The target is a phage ABA sandwich domain-containing protein from Paenibacillus.

Target sequence: MRDVDMDRLVVVDVLQREEDMVAGEDFIGLKEPSGEIRVFKPSQSMDDAMEVAKYVHLFEDGYILHYIKGAFTQKWIWQISRVTEDGIQGFTSGDTPALAICMACLLKSGLKK

Starting nanobody, numbered sequentially along the chain: EVKLVESGGGLVQPGGSLRLSCAASGSDFGFIDMGWYRQTPGKQRDLVADITVTGRTKYGDSVKGRFTISRDNTKNTVYLQMNSLKPEDTAVYYCYGEDPNDDEYWGQGTQVTVSS

A model of the two together, with the target as the first chain:
């Protein structure tokens, strides 16, 4: 259920499309302008994760996706990092690139308050 | 190993203010939810404030309007601004966080004492 909870937060808090949301036990659906309802899984689907990344301008704003050894887990993980004047700073990570992107979009949306 | 470290507790007079901070270290993933609970002797932990990764907040009824939670997603840090403190706010305050893997983490607590 963690992935569905993240997908819900993306719809409600990042995309601000709660009115288009159809929530099931194990999935989030989005009603498109065509009237079609599609399954929306930015936490699992690269296509959906990239849709959210484009919406929040993740990569345009200087974030990068790379595959590195986690400093604490000592396992290879997907990381989103911020490139700043002080260097490259890790922002968040995930076991898959979609999860890393989705979490980064959630975190970035919280920064603009 | 994930660690949540609270700071900013102490002794303050009624009507005073304190600002708590909680920094998370040892996590590659960050946190979906972060927040604060408090516990007085002989009672269970009560929610003080919670903030989601996107900035949605919840407050316990007894602190609403007086306390403000915020977070800095670049530092994995959560803050609690406590204003208009009352003796009833005296407690151990625990930092809390939940990561994307449904793992829950707690700090060791910081004492807040509101007394004349």
């Amino acid at each position: 259920m963690r992935d569905v909870d993240m997908d819900r937060l993306v719809v409600v808090d990042v995309l601000q499309r709660e009115e288009d949301m159809v929530a099931g036990e194990d999935f989030i659906g989005l009603k498109e302008p065509s009237g079609e309802i599609r399954v929306f899984k930015p936490s699992q689907s690269m296509d959906d994760a990239m849709e959210v990344a484009k919406y929040v301008h993740l990569f345009e704003d200087g974030y990068i996706l790379h595959y590195i050894k986690g400093a604490f887990t000592q396992k290879w993980i997907w990381q989103i990092s911020r490139v700043t004047e002080d260097g490259i700073q890790g922002f968040t990570s995930g076991d898959t690139p979609a999860l890393a992107i989705c979490m980064a979009c959630l975190l970035k949306s919280g920064l603009k308050k | 190993e994930v660690k949540l470290v609270e700071s900013g507790g102490g002794l303050v007079q009624p009507g005073g203010s304190l600002r708590l901070s909680c920094a998370a270290s040892g996590s590659d993933f960050g946190f979906i939810d972060m927040g604060w609970y408090r516990q007085t002797p002989g009672k269970q932990r009560d929610l003080v404030a919670d903030i989601t990764v996107t900035g949605r907040t919840k407050y316990g009824d007894s602190v609403k309007g007086r306390f403000t939670i915020s977070r800095d997603n670049t530092k994995n840090t959560v803050y609690l601004q406590m204003n208009s403190l009352k003796p009833e706010d005296t407690a151990v305050y625990y930092c809390y966080g939940e990561d994307p893997n449904d793992d829950e983490y707690w700090g060791q607590g910081t004492q807040v004492t509101v007394s004349s």

All structures and binding outcomes here are computed predictions, and none comes from an assay.

For the D28N+F31Y candidate, predicted affinity falls steeply relative to the starting design, which remains the parent. In CDR1, Asp28 rests against target Gly70, Phe72, Thr73 and Ile77 and hydrogen-bonds to Thr73, while Phe31 only grazes target Met103. The candidate has no reliably modelled binding position, so its contacts cannot be compared. Losing the charge on Asp28 may matter, but the added tyrosine hydroxyl could also be responsible.

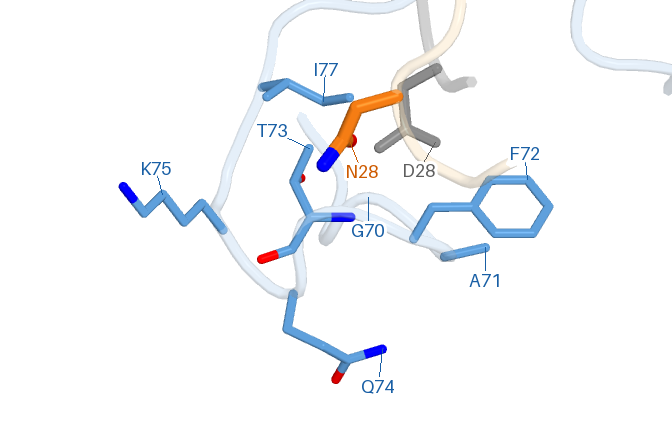
D28N overlaid on the parent's pose near target Gly70, Phe72, Thr73 and Ile77, with old side chains gray, new ones orange and target residues blue. In every panel, a dashed line is a polar contact in that particular model; the text goes by what most predictions agree on, which may be fewer bonds.

G26L+P100V yields a binder predicted to be tighter, and it becomes the parent. In CDR1, Gly26 hardly reaches target Phe72, whereas leucine lies against it. In CDR3, Pro100 contacts target Met103 and makes a backbone hydrogen bond to Arg2, while valine instead meets the helical residues Met6 and Leu99. Binder Asn101 gains a hydrogen bond to target Asp95, although binder Asp102 stops packing against Arg2. Both changes plausibly bury more nonpolar surface, and their shares cannot be separated.

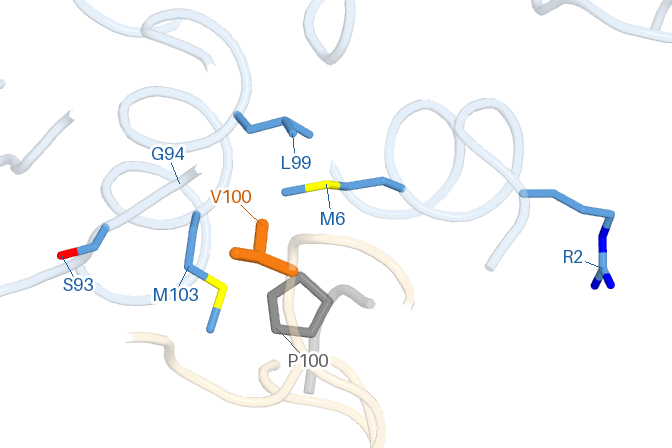
P100V beside target Arg2, Met6, Leu99 and Met103.

I32P pushes predicted binding sharply upward and is carried forward. Ile32 in CDR1 contacts target Met1, Met6 and Leu9; proline keeps the first two and trades Leu9 for Met103. In CDR3, Asp99 gains a backbone-to-backbone hydrogen bond with target Met1, and Asp102 settles against Arg2 again. The compact, rigid ring may suit this methionine-rich patch and help the loops seat against the target's N-terminus.

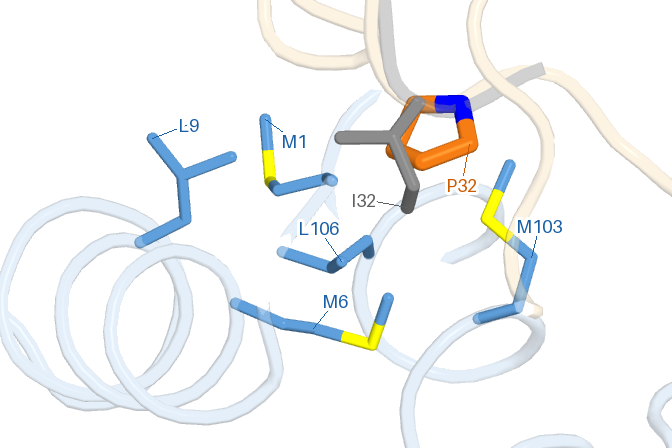
I32P among target Met1, Met6, Leu9 and Met103.

For V100Q, the predicted verdict is much worse. Val100 sits against target Met6, Leu99 and Met103. Glutamine keeps only Met103 and hydrogen-bonds to the backbone of Ser93. Binder Phe29 loses target Ile77 and Gly94, and Pro32 loses Met6, while framework Asn73 and Thr74 pick up new contacts. A longer, polar side chain seems a poor fit for this hydrophobic spot, even when it finds a bonding partner.

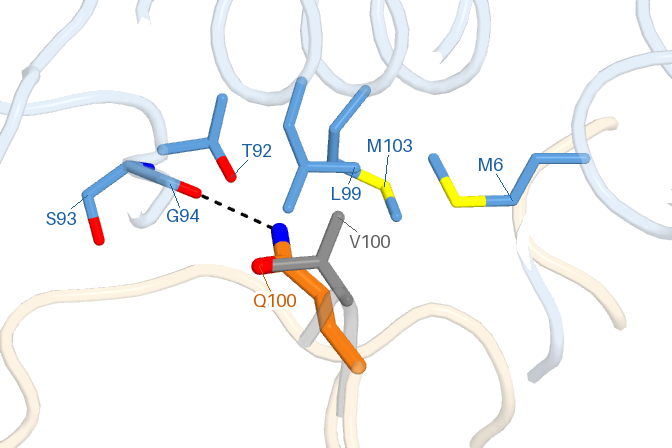
V100Q with target Met6, Ser93, Leu99 and Met103.

The predicted effect of L26V+G30H on binding is strongly negative. Valine still meets target Phe72, as Leu26 does. Gly30 in CDR1 only brushes target Thr92, Ser93 and Met103, whereas histidine reaches Leu107 and hydrogen-bonds to the backbone of Phe91. Binder Val2 and Phe29 gain Phe72, but Asp28 loses Gly70 and its bonds to the backbone of Ala71 and Phe72. The new ring may displace CDR1 at the expense of those bonds.

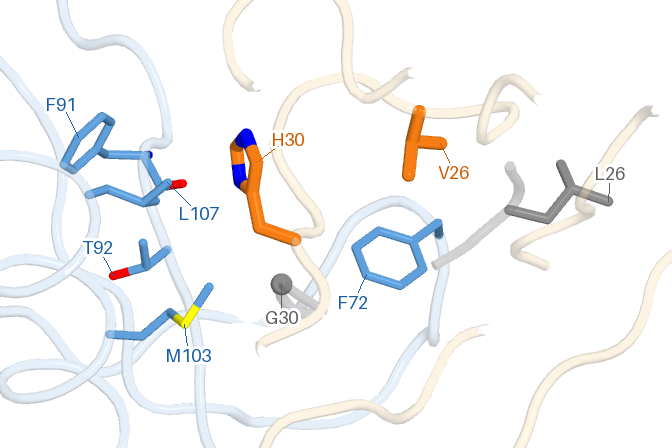
L26V+G30H near target Phe72, Phe91, Thr92, Met103 and Leu107.

With L26V+G30I, predicted affinity drops far below the parent's. Valine again keeps target Phe72, and isoleucine lies against Met103 and Leu107, a reasonable chemical match. Yet binder Asp28 and Phe29 both lose target Ile77, and Phe29 also loses Ser93. A side chain at position 30 may pry its neighbours off the target's strands, though L26V is present in both this candidate and the previous one and could contribute.

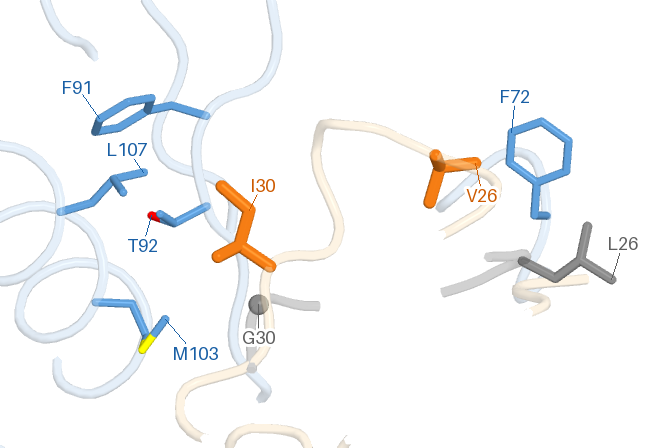
L26V+G30I near target Phe72, Thr92, Met103 and Leu107.

P32Y yields a binder predicted to be much looser. Pro32 nestles among target Met1, Met6 and Met103, but with tyrosine the complex cannot be modelled with confidence. The large aromatic ring probably lacks room there, and the change also removes proline's restraint on the CDR1 backbone.

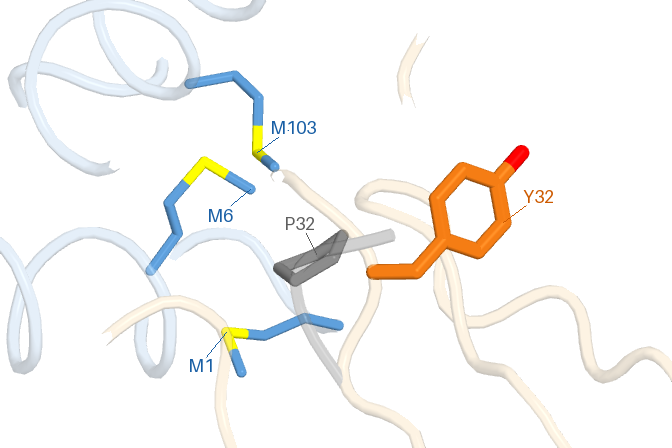
P32Y overlaid on the parent's pose, with target Met1, Met6 and Met103.

D28N+D102N drives predicted binding steeply downward. In the parent, Asp28 hydrogen-bonds to the backbone of target Ala71, Phe72 and Thr73 and to the Thr73 side chain. Asparagine leaves that loop for Gly90, and binder Phe29 loses its strand contacts. Asp102 bonds to the backbone of target Met1 and lies against Met1 and Arg2, which asparagine only skims. Binder Asp33 and Thr52 gain contact with Met1. Both changes keep the shape but remove a negative charge, suggesting that charge matters at one or both sites.

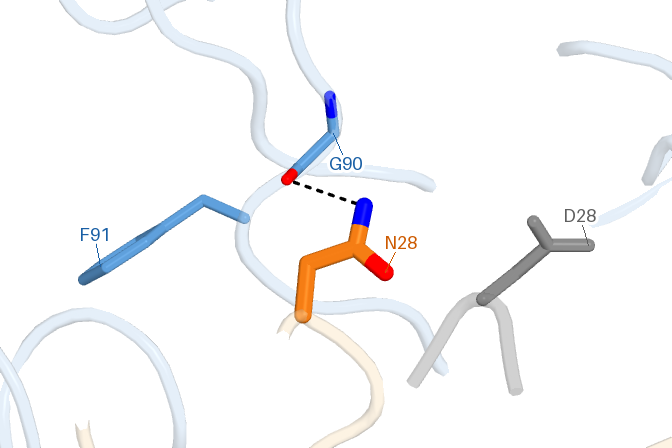
D28N near target Gly90 and Phe91, with the parent overlaid on the candidate's pose.

D28Y+V100Y is judged far worse in predicted binding. No dependable arrangement of the complex emerges, so any explanation rests on the parent. A tyrosine at position 28 is unlikely to reproduce aspartate's hydrogen bonds to the target loop, and one at position 100 may crowd target Met6, Leu99 and Met103. Either could be enough.

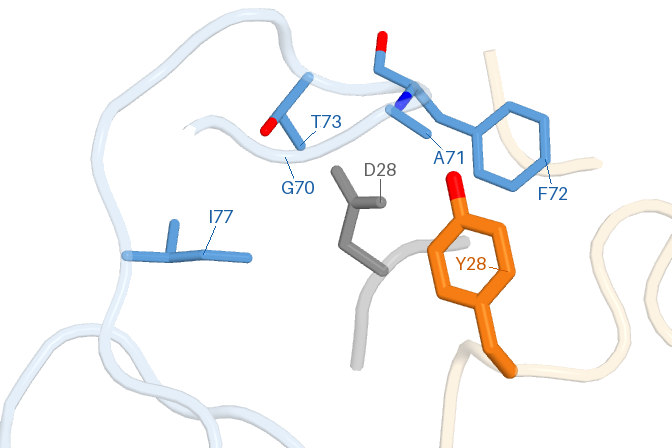
D28Y overlaid on the parent's pose, with target Gly70, Ala71, Phe72, Thr73 and Ile77.

The effect of N101H on computed binding is large and negative. Asn101 in CDR3 lies against target Asp95 and hydrogen-bonds to both its side chain and its backbone. Histidine keeps only the side-chain bond. Binder Pro32 loses target Met6 and Asp102 loses its packing on Arg2, although framework Asn73 gains a bond to the backbone of Leu107. The small amide appears to have a geometry that the ring cannot copy.

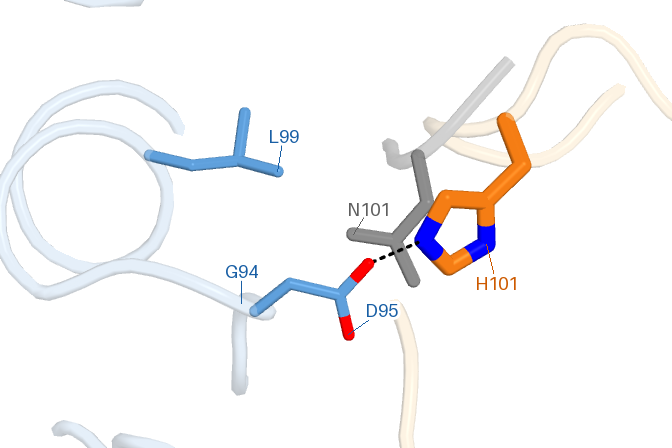
N101H beside target Gly94, Asp95 and Leu99.

For the D28I+P32V candidate, predicted affinity falls a long way. Isoleucine has no side-chain group to bond with the target's Ala71–Thr73 loop and ends up against Gly90 and Phe91. Valine keeps Pro32's contacts with target Met1 and Met103 but misses Met6. Binder Phe29 again loses Ile77, Ser93 and Gly94. The resemblance to D28N+D102N suggests that Asp28 holds CDR1 in place, though the loss of proline may add to the cost.

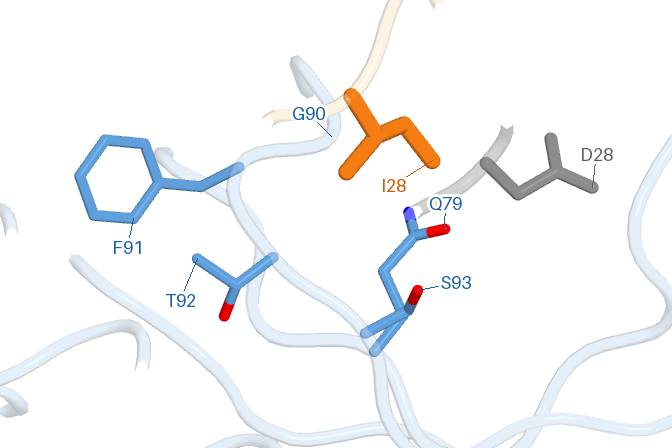
D28I near target Gly90, Phe91 and Thr92, with the parent overlaid on the candidate's pose.

F29L+T52N gives a binder expected to be far weaker than the parent. Leucine preserves Phe29's contacts with target Ile77, Ser93 and Gly94, and binder Gly30 gains a backbone bond to Ser93. In CDR2, Thr52 touches target Leu9, whereas asparagine meets Met1. Binder Arg56 loses packing against target Asp13, Asp99 loses its backbone bond to Met1, and Val100 loses Met6. These scattered losses suggest a subtly altered fit, but do not show which change causes it.

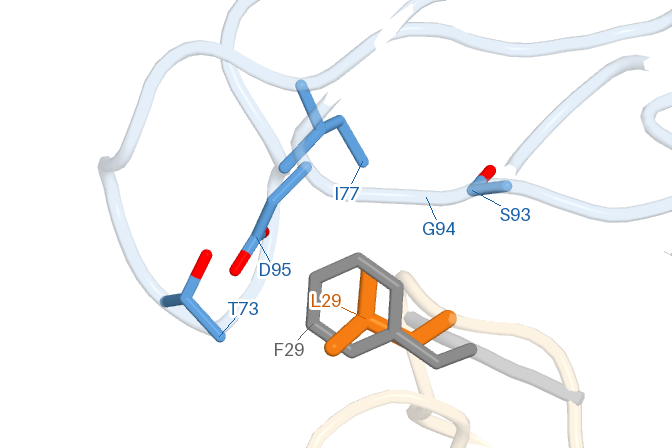
F29L against target Ile77, Ser93 and Gly94.

N101L sends predicted binding well downward. Leucine still touches target Asp95 but makes none of asparagine's hydrogen bonds, leaving a nonpolar group beside an acidic residue. Binder Pro32 and Val100 both lose target Met6, and Asp99 loses its bond to Met1. Together with N101H, this suggests that Asn101's full grip on Asp95 helps position the surrounding interface.

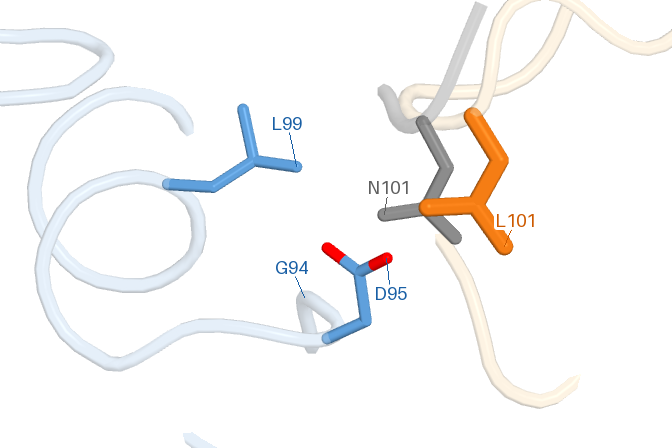
N101L beside target Gly94, Asp95 and Leu99.

The prediction for G30L+D102T is much worse binding. Leucine reaches target Met103 and Leu107, where Gly30 makes little or no contact, but Val53 in CDR2 loses Leu107, perhaps because the two compete for space. Threonine keeps Asp102's contact with target Arg2 but lacks its charge and its hold on Met1. Binder Asn101 also loses its bond to the backbone of Asp95. Once more, added contacts at position 30 accompany losses elsewhere.

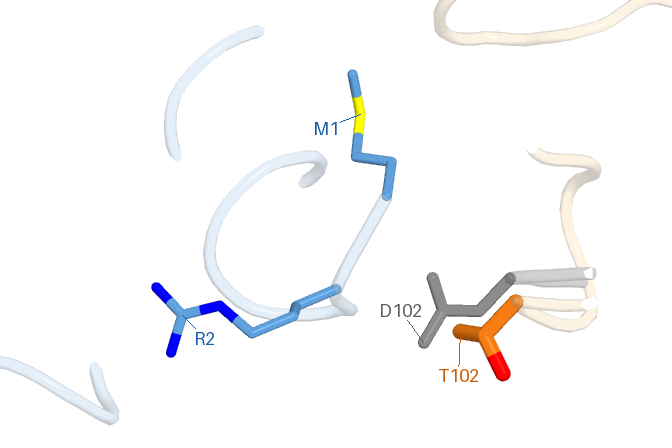
D102T next to target Met1 and Arg2.

L26G+V100G has a strongly negative effect on predicted binding. Without side chains, position 26 scarcely reaches target Phe72, and position 100 only skims Met6 and Leu99. Binder Val53 loses target Met103, and Asn101 loses its bond to the Asp95 backbone. The likely cost is lost hydrophobic burial, perhaps compounded by more flexible loops.

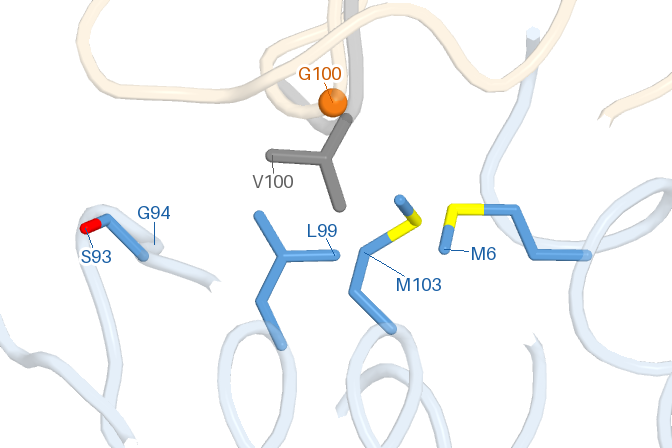
V100G with target Met6, Leu99 and Met103.

For D28H+V53Y, predicted affinity drops sharply. In the parent, Asp28 bonds to the target's Ala71–Thr73 loop, and Val53 fits against the helical residues Met103, Leu106 and Leu107. The candidate's placement is too uncertain for its contacts to be read. Histidine removes the negative charge and tyrosine adds bulk at a close-fitting site, so either may be responsible.

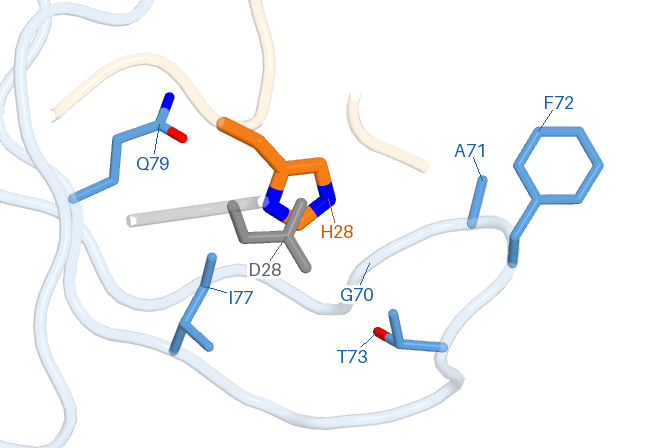
D28H near target Gly70, Ala71, Phe72, Thr73 and Ile77.

D33M+E98D yields a tighter binder in the prediction and becomes the parent. Asp33 in CDR1 makes only glancing contact with target Met1, whereas methionine rests against it. In CDR3, the shorter Asp98 keeps Glu98's contact with Met1 and its hydrogen bond to that residue's backbone. Pairing one nonpolar methionine with another is a plausible source of the gain, but neither change is tested alone.

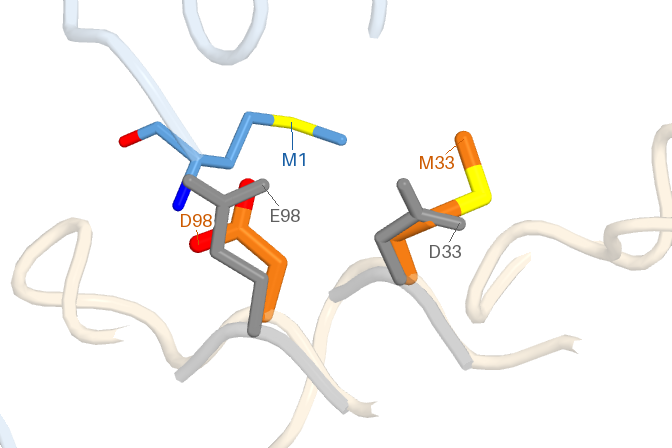
D33M+E98D around target Met1.

This candidate is the best overall, carrying G26L+I32P+D33M+E98D+P100V. Its interface is modelled with confidence, and it is predicted to bind far better than the starting design.

Final sequence: EVKLVESGGGLVQPGGSLRLSCAASLSDFGFPMMGWYRQTPGKQRDLVADITVTGRTKYGDSVKGRFTISRDNTKNTVYLQMNSLKPEDTAVYYCYGDDVNDDEYWGQGTQVTVSS

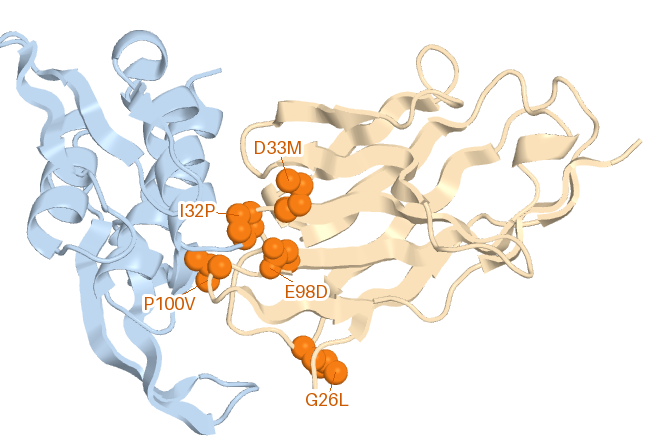
The whole final complex, with the target pale blue, the binder pale orange and side chains that differ from the start as orange spheres.

Against this target, the predictions favor compact nonpolar side chains on the helical patch formed by Met6, Leu99, Met103, Leu106 and Leu107. Binder Pro32, Val53 and Val100 cover it, and proline at 32 is the only gain traced to a single change. Nearby, binder Leu26 meets target Phe72, Phe29 covers Ile77, Ser93 and Gly94, and Met33 meets Met1.

The predictions also favor short polar side chains at the target's loops: binder Asp28 for Ala71–Thr73, Asn101 for Asp95, and Asp98 and Asp102 for the N-terminus. Asn101 has the most direct support, since Asp28 and Asp102 are only replaced alongside other changes. Binder Thr54 and Arg56 supply a hydrogen bond and a salt bridge to target Asp13, though neither position is varied.

The predictions argue against tyrosine at 32, glutamine at 100, and histidine or leucine at 101. With less certainty about the cause, they also disfavor replacing Asp28 or Asp102, adding a large side chain at Gly30, putting tyrosine at 53 or 100, and stripping positions 26 and 100 to glycine. A new contact here appears worthwhile only when the main hydrogen bonds and hydrophobic packing around it survive.